The starting design is an antibody Fv set against diaminopimelate epimerase from the Brucella/Ochrobactrum group, or possibly one domain of it. Its binding loops gather around the end of a short target helix, the loop that follows and a neighboring strand.

Target sequence: MAVTLLHGTGNLICDGVDVGGVEFSIASPEDGPDVTRRGKVWGNKAAVAAAMNATKTELAVPESGGLLLLDIQEQDRDGGALFTVLQPATV

Starting design: VH: QVQLVQSGAEVKKPGASVKVSCKASGYYSRYLNIHWVRQAPGQRLEWMGWINLYSGETRYSQKFQDRVTITRDTSTTTAYMELSSLRSEDTAVYYCALGRALSPGSNLKIWGQGTMVTVSS VL: DIVMTQSPDSLAVSLGERATINCKSSQSLFDSDKNKNYVAWYQQKPGQPPNLLIYWGSIRQSGVPDRFSGSGSGTDFTLTISSLQAEDVAVYYCHQTYDEPLTFGGGTKVEIK

Computed backbone of the complex, before any changes:
Amino acid sequence: MAVTLLHGTGNLICDGVDVGGVEFSIASPEDGPDVTRRGKVWGNKAAVAAAMNATKTELAVPESGGLLLLDIQEQDRDGGALFTVLQPATV
Amino acid sequence: QVQLVQSGAEVKKPGASVKVSCKASGYYSRYLNIHWVRQAPGQRLEWMGWINLYSGETRYSQKFQDRVTITRDTSTTTAYMELSSLRSEDTAVYYCALGRALSPGSNLKIWGQGTMVTVSS
Amino acid sequence: DIVMTQSPDSLAVSLGERATINCKSSQSLFDSDKNKNYVAWYQQKPGQPPNLLIYWGSIRQSGVPDRFSGSGSGTDFTLTISSLQAEDVAVYYCHQTYDEPLTFGGGTKVEIK
């Protein structure tokens, strides 16, 4: 039930291209069997549109220093893109 | 990135069936659909249907639904399109294409190389 | 079925000049909830699959040169190539993604004059 919220700014990487900065929010479950992290990106209409058309979307989060692989689901009425966080792709 | 590689060209007689494969490498999203689109020589592109590789959900163009079956194999990330009761007018290049699972608004961003199917007596 | 009608069927344009391709749909492709026009433009060169240029009416796909632009709304849409280059010789298709079956226009062949 309890979740940890992470909120900030980051850059979207769509199909290997940095499409610009966005605001983001990610809710991380603190315990329980469902560890799926869910979130939203918004604030940069062009970047969000690119994510809604991309086959691979990553979020660069400065605080973590890494890339989060996003499974973009849908765009809400306010223009934000909803997602779940995926495990990194295996190479 | 994501790539779509299709099976090779086919030559078939009228009345036969053809099954074209489309392997998606790098695929990992539940929210992507594989579409099938054909193009007869000198003709416009014609949408046939789509499948979601994760869920197996399908949609068919009503024109083709009696003769086309779209399937997938999740273990190989491969979609298949089978067209039965072939006629000479089914001679075309058959493409698979990848887009976001959006309804409406799914744009066809990544395309396979195409598979030529020739139907001749 | 939504009919997509392209004009002209073919177009000859001098290098560096402007090419304009029109597409009309038999019904509106505008979604007021999402503020989007569900039309895309594809370029197809001989022996190749189509290549996405413009989506949702006016958004340029990544890697597509700035000389390509899409405009229009509702039922009337335009693809413009502001300064035609030799590599732009191709057939261009509009495509609606508003309602199934997802139909294409008849194509416009662009050639160098």
């Amino acid at each position: 039930m309890a979740v940890t919220l992470l909120h900030g700014t980051g850059n979207l990487i769509c199909d290997g291209v940095d499409v610009g900065g966005v605001e983001f929010s990610i809710a991380s479950p603190e315990d329980g069997p469902d560890v799926t992290r869910r979130g939203k990106v918004w604030g940069n209409k062009a970047a969000v549109a690119a994510a809604m058309n991309a086959t691979k979307t990553e979020l660069a989060v400065p605080e973590s220093g890494g890339l989060l692989l996003l499974d973009i689901q849908e765009q809400d009425r306010d223009g934000g893109a909803l997602f779940t966080v995926l495990q990194p792709a295996t190479v | 990135q994501v790539q779509l590689v299709q099976s090779g060209a086919e030559v078939k007689k009228p009345g036969a069936s053809v099954k074209v494969s489309c392997k998606a490498s790098g695929y990992y999203s539940r929210y992507l659909n594989i579409h099938w689109v054909r193009q007869a020589p000198g003709q416009r592109l014609e949408w046939m249907g789509w499948i979601n590789l994760y869920s197996g959900e399908t949609r068919y163009s009503q024109k083709f639904q009696d003769r086309v079956t779209i399937t997938r194999d999740t273990s190989t990330t491969t979609a298949y399109m089978e067209l039965s009761s072939l006629r000479s007018e089914d001679t075309a290049v058959y493409y698979c294409a990848l887009g976001r699972a959006l309804s409406p608004g799914s744009n066809l961003k990544i395309w396979g190389q195409g598979t030529m199917v020739t139907v001749s007596s | 079925d939504i009919v997509m009608t392209q004009s002209p069927d073919s177009l000859a344009v001098s290098l560096g000049e402007r090419a304009t391709i029109n597409c009309k749909s038999s019904q509106s492709l505008f979604d007021s909830d999402k503020n989007k026009n569900y039309v895309a433009w594809y370029q197809q060169k001989p022996g190749q699959p189509p290549n996405l240029l413009i989506y949702w009416g006016s958004i340029r796909q990544s890697g597509v040169p700035d000389r390509f632009s899409g405009s229009g709304s509702g039922t009337d849409f335009t693809l413009t190539i502001s300064s035609l280059q030799a590599e732009d010789v191709a057939v261009y298709y509009c495509h609606q993604t508003y309602d199934e079956p997802l139909t294409f226009g008849g194509g416009t062949k662009v050639e160098i004059k």

Every structure and outcome here reflects how a prediction model sees the interface, and none comes from an experiment. Numbering runs sequentially along each chain. Binder residues are marked VH or VL, and unmarked residues belong to the target.

Asn53, at the helix end, is surrounded by VH Arg100, VH Asn107, VL Tyr55 and VL Gln61, while VH Leu32 and VH Leu98 rest against Thr55. On the flanks, VH Arg30 pairs with Asp71, VH Lys109 with Asp15 and VL Asp33 with Arg77. Each mutant is made from, and compared with, the best design so far, called the parent sequence.

Problem: VH Asn107 hydrogen-bonds to Asn53, and VL Asp33 forms a salt bridge with Arg77. What do VH Asn107Pro and VL Asp33Gly do together?

Solution: Predicted binding is reduced, and the mutant cannot be placed reliably on the target. Proline lacks the amide and glycine the charge, so either loss could be responsible.

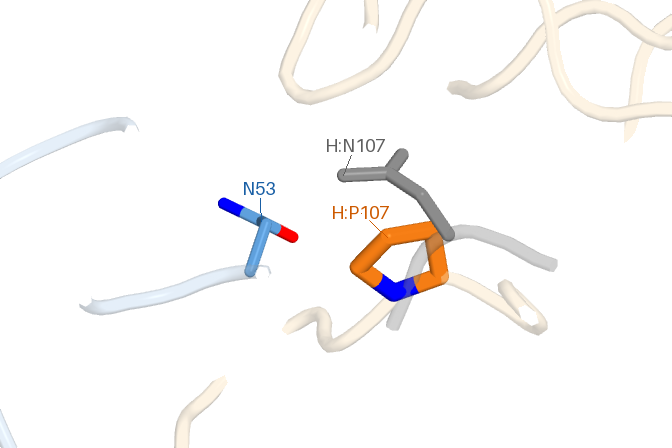
VH Asn107Pro beside Asn53, with the old side chain gray, the new one orange and the target blue. Dashes in these pictures mark polar contacts in a single prediction; some don't hold up in repeat predictions, and the text doesn't count them.

Problem: VH Tyr28 lies against Lys56 and Leu69, VH Leu102 grazes Met52, and VH Lys109 touches Ala54 while pairing with Asp15. How do VH Tyr28Leu, VH Leu102Phe and VH Lys109His fare?

Solution: Predicted affinity falls, and no dependable pose emerges. A mostly neutral histidine probably cannot keep the salt bridge, but the other edits may matter as much.

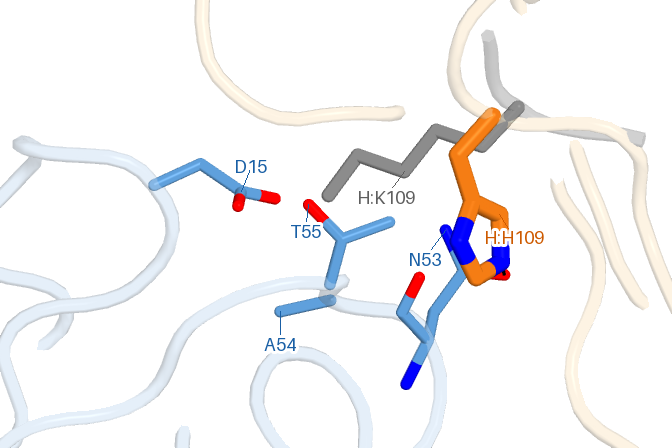
VH Lys109His with Asp15, Asn53, Ala54 and Thr55.

Problem: VH Lys109Asn replaces the same partner of Asp15, and VL Tyr55Phe removes the hydroxyl from a framework ring lying on Asn53. What follows?

Solution: Predicted binding is greatly improved, and this mutant becomes the parent sequence. VH Asn109 hydrogen-bonds to the backbone and side chain of Asn53 and touches Thr55, while VL Phe55 meets Ala49 and Asn53. VH Arg100 gains a bond to the Ala54 backbone but loses its packing against Met52. A short amide may suit the helix end better than a long charged chain, though the two edits cannot be separated.

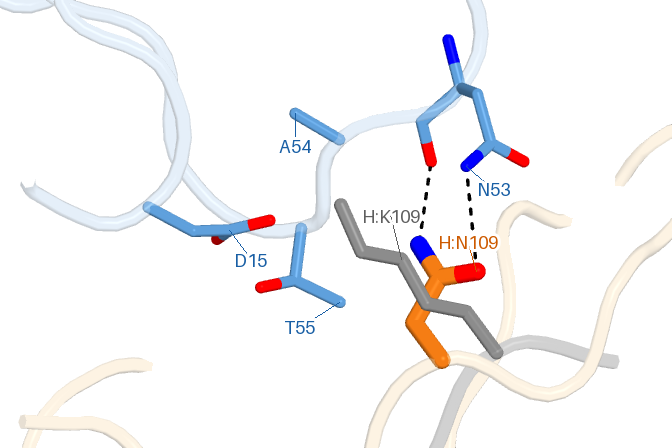
VH Lys109Asn with Asp15, Asn53, Ala54 and Thr55.

Problem: VH Leu98 sits against Thr55, and VL Ile59 against Ala49. What is the effect of VH Leu98Phe with VL Ile59Leu?

Solution: The predicted effect is strongly negative, with no trustworthy placement. Both side chains stay hydrophobic, which suggests that shape matters at one or both sites.

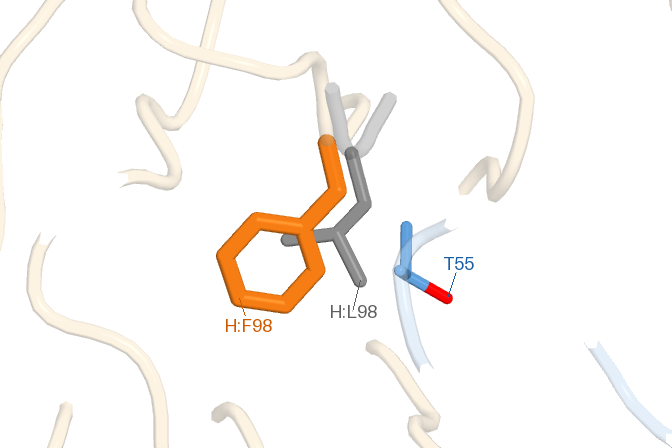
VH Leu98Phe beside Thr55.

Problem: VH Tyr31 lies across Asp71 and Gln73, hydrogen-bonding to the latter. What does VH Tyr31Arg bring?

Solution: Predicted affinity rises, and the edit is carried forward. The arginine still lies along both residues but trades the Gln73 bond for a salt bridge with Asp71. Matching the strand's negative charge probably outweighs the losses, which include the bond from VL Gln61 to Asn53.

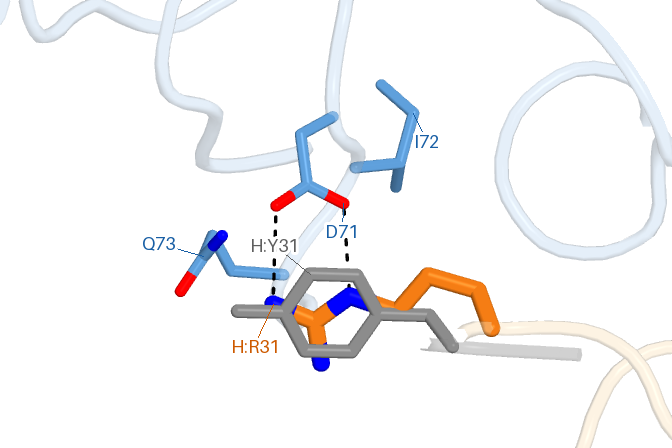
VH Tyr31Arg with Asp71, Ile72 and Gln73.

Problem: VH Asn109 engages Asn53 and Thr55, VL Phe55 touches Asn53, and VH Leu53 has no lasting target contact. What happens when the reversions VH Asn109Lys and VL Phe55Tyr accompany VH Leu53Pro?

Solution: Predicted binding is reduced. The lysine recovers the Asp15 salt bridge but gives up Asn53 and Thr55, while the tyrosine stays on Asn53 and the proline finds no partner. The bridge seems a poor exchange for bonds to the helix end, although the other edits may contribute.

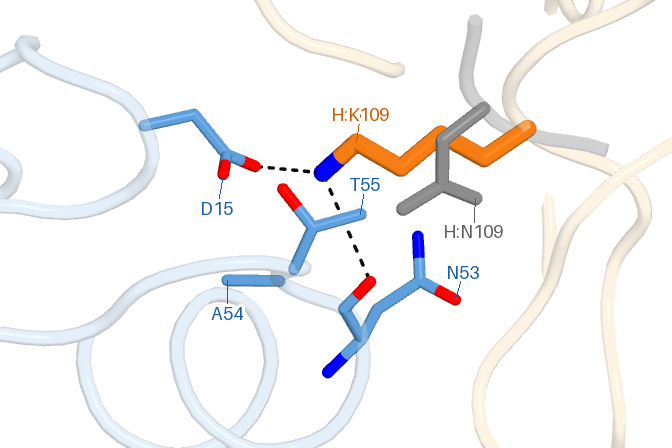
VH Asn109Lys with Asp15, Asn53, Ala54 and Thr55.

Problem: In the parent sequence, VH Gly26 and VH Tyr28 make no consistent target contact, and VL Gln61 only brushes Asn53. What comes of VH Gly26Gln, VH Tyr28Arg and VL Gln61Tyr?

Solution: The predicted effect is positive, and all three edits are kept. VL Tyr61 rests against Asp15 and hydrogen-bonds to it, and VH Asn109 now bonds to Asp15 too. Neither new VH residue engages the target steadily, so the tyrosine is the likeliest contributor, though it is not tested alone.

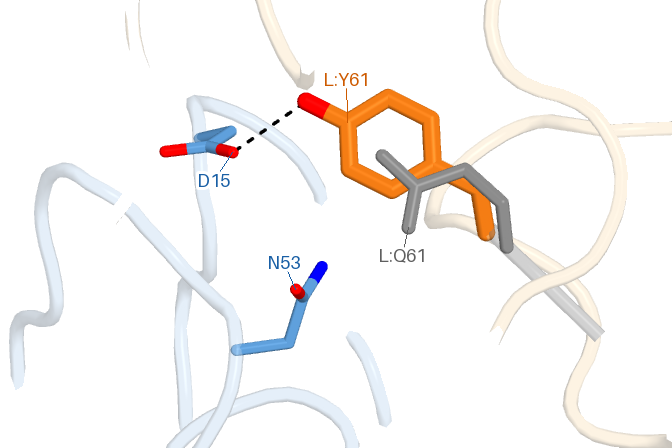
VL Gln61Tyr with Asp15 and Asn53.

Problem: VH Arg100 hydrogen-bonds to the backbones of Met52 and Ile72 and lies against Asn53, Ala54 and Ile72. How does VH Arg100Gly compare?

Solution: Predicted affinity falls sharply, and the model finds no convincing complex. The arginine apparently ties the helix to the strand, which glycine has no side chain to do. Glycine may also loosen the binder's loop.

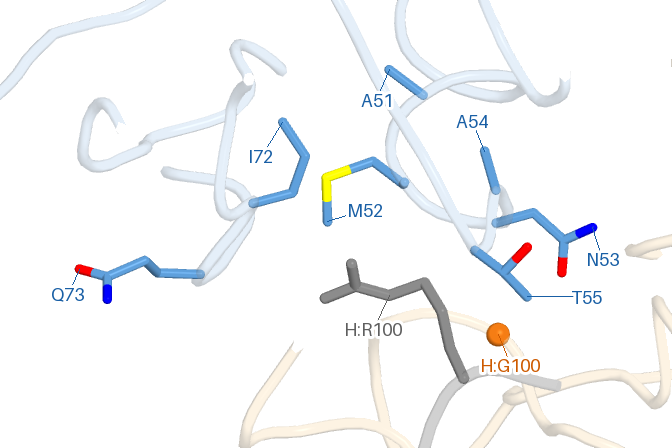
VH Arg100Gly with Ala51 through Thr55, Ile72 and Gln73.

Problem: VH Leu98 still rests on Thr55. What does VH Leu98Phe do by itself?

Solution: Predicted binding is greatly reduced. The ring reaches Thr55, but VH Arg31 loses a bond to the Ile72 backbone, and VH Arg100 its bond to the Met52 backbone. The extra bulk probably displaces these neighbors, so preserving a local contact is not enough.

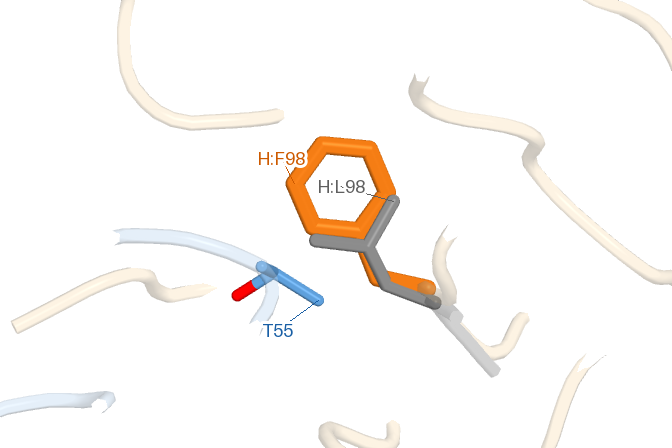
VH Leu98Phe next to Thr55.

Problem: The ring of VL Phe55 lies against Asn53. What is the result of VL Phe55Gly?

Solution: The predicted effect is strongly negative, and the pose becomes uncertain. Removing the ring likely leaves a gap beside Asn53, suggesting that a framework residue can matter as much as one in a loop.

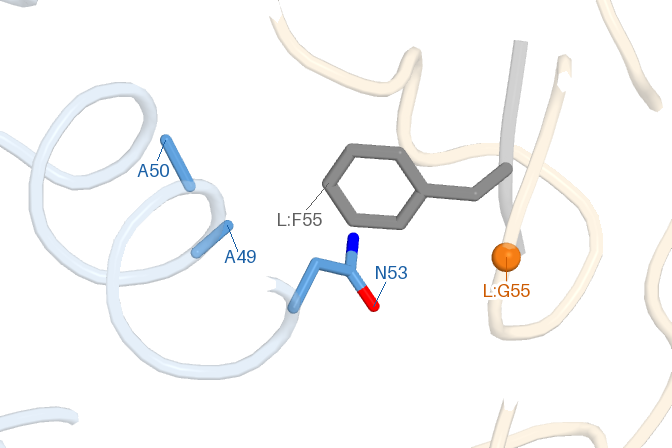
VL Phe55Gly with Ala49, Ala50 and Asn53.

Problem: VH Arg100 links the backbones of Met52 and Ile72, and VL Tyr61 bonds to Asp15. Where do VH Arg100Lys and VL Tyr61Gln lead?

Solution: Predicted affinity falls steeply. The lysine bonds to the backbones of Met52 and Ala54 but misses Ile72. The glutamine merely skims Asn53, and VH Asn109 also lets go of Asp15. Lysine's single amino group may be unable to span what arginine's broad guanidinium does, though the loss at Asp15 could also explain the drop.

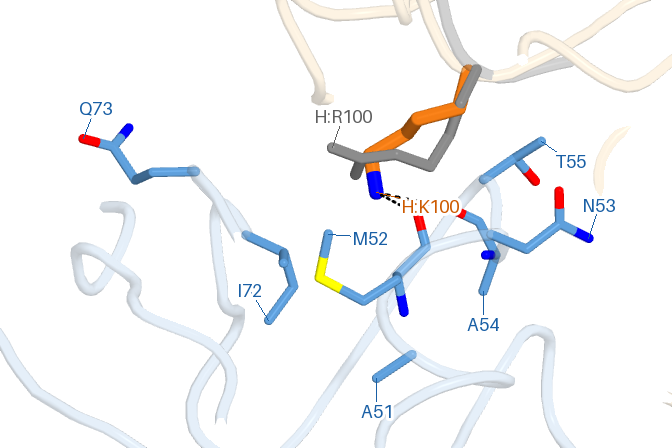
VH Arg100Lys with Ala51 through Thr55, Ile72 and Gln73.

Problem: VH Arg31 engages Asp71, Ile72 and Gln73, VH Leu32 touches Thr55, and VH Arg100 spans helix and strand. What about VH Arg31Lys, VH Leu32Phe and VH Arg100Ser?

Solution: Predicted binding is much reduced, with no reliable pose to inspect. Serine is presumably too short for the span, and another ring near Thr55 may crowd it, but the blame cannot be divided.

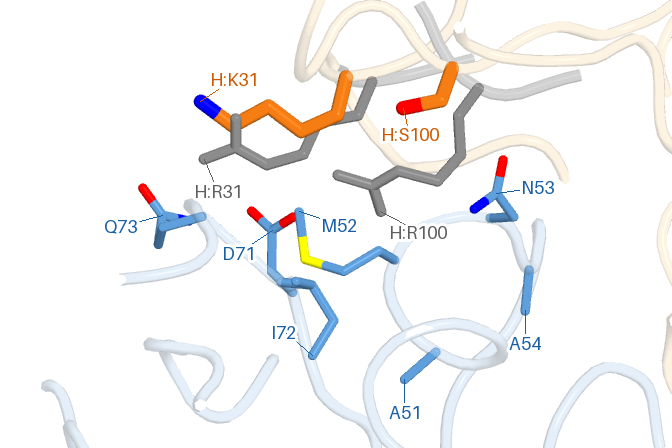
VH Arg100Ser and VH Arg31Lys with Ala51 through Ala54 and Asp71 through Gln73.

Problem: VH Arg100, VH Asn107 and VH Asn109 all contact Asn53, and the last also meets Asp15 and Thr55. How does the interface respond to VH Arg100Asn, VH Asn107Thr and VH Asn109Tyr?

Solution: The predicted effect is heavily negative, and the placement is doubtful. All the new side chains can form hydrogen bonds, so their reach and geometry are the probable difficulty.

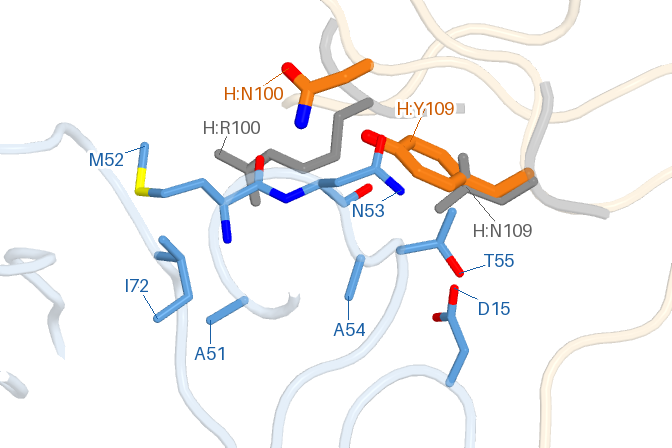
VH Arg100Asn and VH Asn109Tyr, overlaid on the parent sequence's pose, with Asp15, Ala51 through Thr55 and Ile72.

Problem: VH Gly99 just grazes Thr55, while VH Asn109 bonds to Asp15 and the Asn53 backbone. What do VH Gly99Ala and VH Asn109Lys produce?

Solution: Predicted affinity falls a long way, and no credible complex results. Lysine probably forfeits the Asn53 bond as before, and the added methyl may crowd Thr55 or alter the loop's turn.

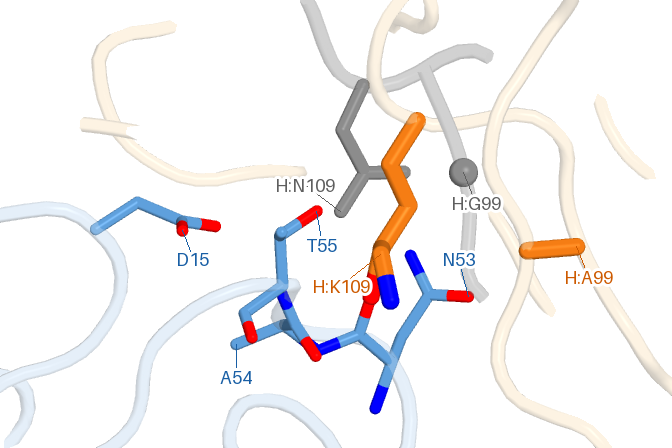
VH Asn109Lys and VH Gly99Ala with Asp15, Asn53, Ala54 and Thr55.

Problem: VH Tyr27 leans on Lys56 and Leu69. What does the larger ring of VH Tyr27Trp do?

Solution: Predicted binding is essentially unchanged, so the parent sequence keeps its tyrosine. The tryptophan holds no steady contact, and VH Arg31 loses its Ile72 bond. However, VH Arg28 now touches Leu69 and Pro88 and bonds to the Gln87 backbone, so gains and losses may cancel.

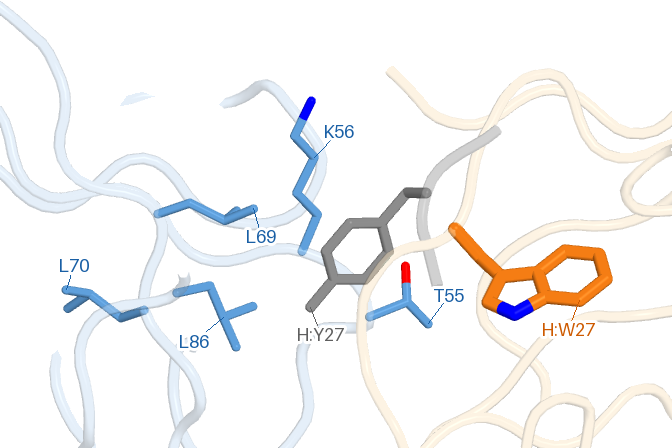
VH Tyr27Trp with Thr55, Lys56, Leu69, Leu70 and Leu86.

Problem: VH Asn52, in CDR-H2, has no persistent contact with the target. What is expected from VH Asn52His?

Solution: Predicted binding is improved, and the edit joins the parent sequence. The histidine also stays clear of the target, while VH Arg28 gains Leu69 and the Gln87 backbone and VH Arg100 loses Ala54. An indirect effect on loop shape is possible, but similar VH Arg28 contacts bring no net gain in the previous mutant, so the contacts do not fully explain this result.

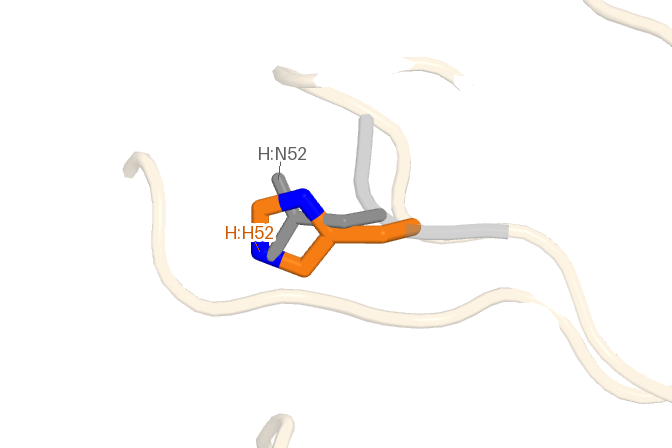
VH Asn52His, with no target residue near enough to draw.

Problem: VH Ser29 brushes Thr55, VH Leu32 rests against it, and VL Tyr61 holds Asp15. How do VH Ser29Ala, VH Leu32Asp and VL Tyr61Val turn out?

Solution: Predicted affinity falls sharply, leaving no dependable pose. Burying a charge against Thr55 is probably costly, and valine has no hydroxyl to offer Asp15. Either could account for the drop.

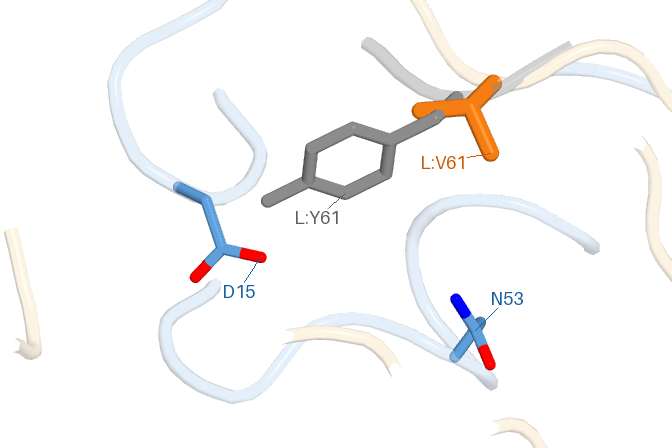
VL Tyr61Val with Asp15 and Asn53.

Problem: VH Arg28 touches Leu69 and bonds to the Gln87 backbone, and VL Phe55 covers Asn53. What happens with VH Arg28Lys and VL Phe55Ile?

Solution: The predicted effect is strongly negative, and the model cannot settle on a placement. Charge and hydrophobicity are preserved, so shape is again the suspect: branched isoleucine may substitute poorly for a flat ring, or lysine for arginine.

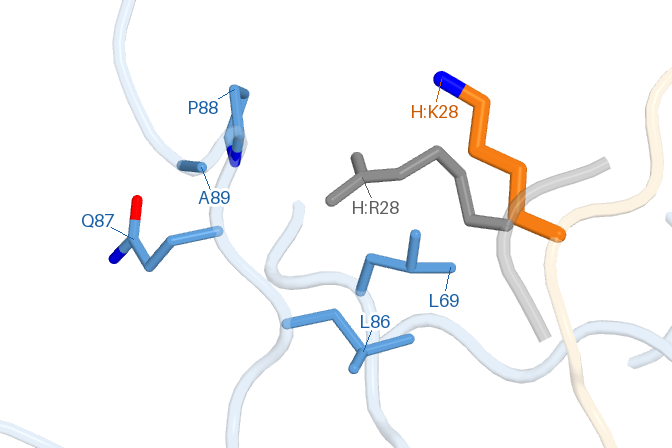
VH Arg28Lys with Leu69 and Leu86 through Ala89.

The best design overall carries VH Gly26Gln, VH Tyr28Arg, VH Tyr31Arg, VH Asn52His, VH Lys109Asn, VL Tyr55Phe and VL Gln61Tyr. Its predicted binding is greatly improved over the start, and its interface is modelled with confidence.

Final design: VH: QVQLVQSGAEVKKPGASVKVSCKASQYRSRRLNIHWVRQAPGQRLEWMGWIHLYSGETRYSQKFQDRVTITRDTSTTTAYMELSSLRSEDTAVYYCALGRALSPGSNLNIWGQGTMVTVSS VL: DIVMTQSPDSLAVSLGERATINCKSSQSLFDSDKNKNYVAWYQQKPGQPPNLLIFWGSIRYSGVPDRFSGSGSGTDFTLTISSLQAEDVAVYYCHQTYDEPLTFGGGTKVEIK

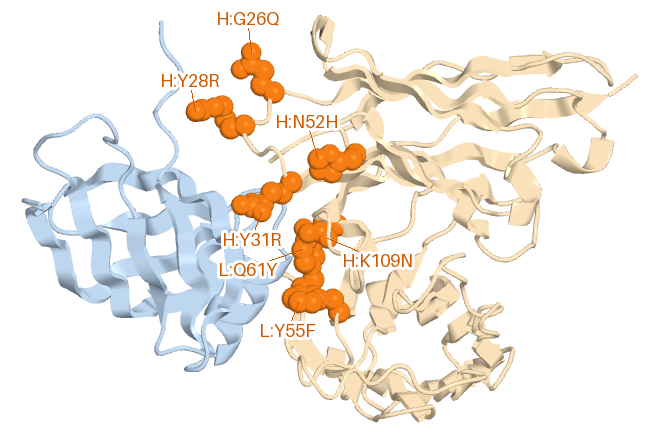
The whole final complex, with the target pale blue, the binder pale orange and side chains that differ from the start as orange spheres.

The predictions favor a binder that encloses Asn53 and hydrogen-bonds to the backbone around it. That means arginine at VH 100 to link Met52 with Ile72, small amides at VH 107 and VH 109, and a flat ring at VL 55. Beside Thr55 they favor leucine at VH 98 and, less certainly, at VH 32. On the acidic flanks they favor arginine at VH 31 for Asp71 and, judging from combined edits, tyrosine at VL 61 for Asp15. Histidine at VH 52 is preferred for unclear reasons, and arginine at VH 28 may help at the rim.

They argue against shortening VH Arg100, removing the VL 55 ring, adding bulk or charge beside Thr55, and giving up bonds to Asn53 for a salt bridge with Asp15. At this site, a substitute with similar chemistry appears to need the same reach and shape as well.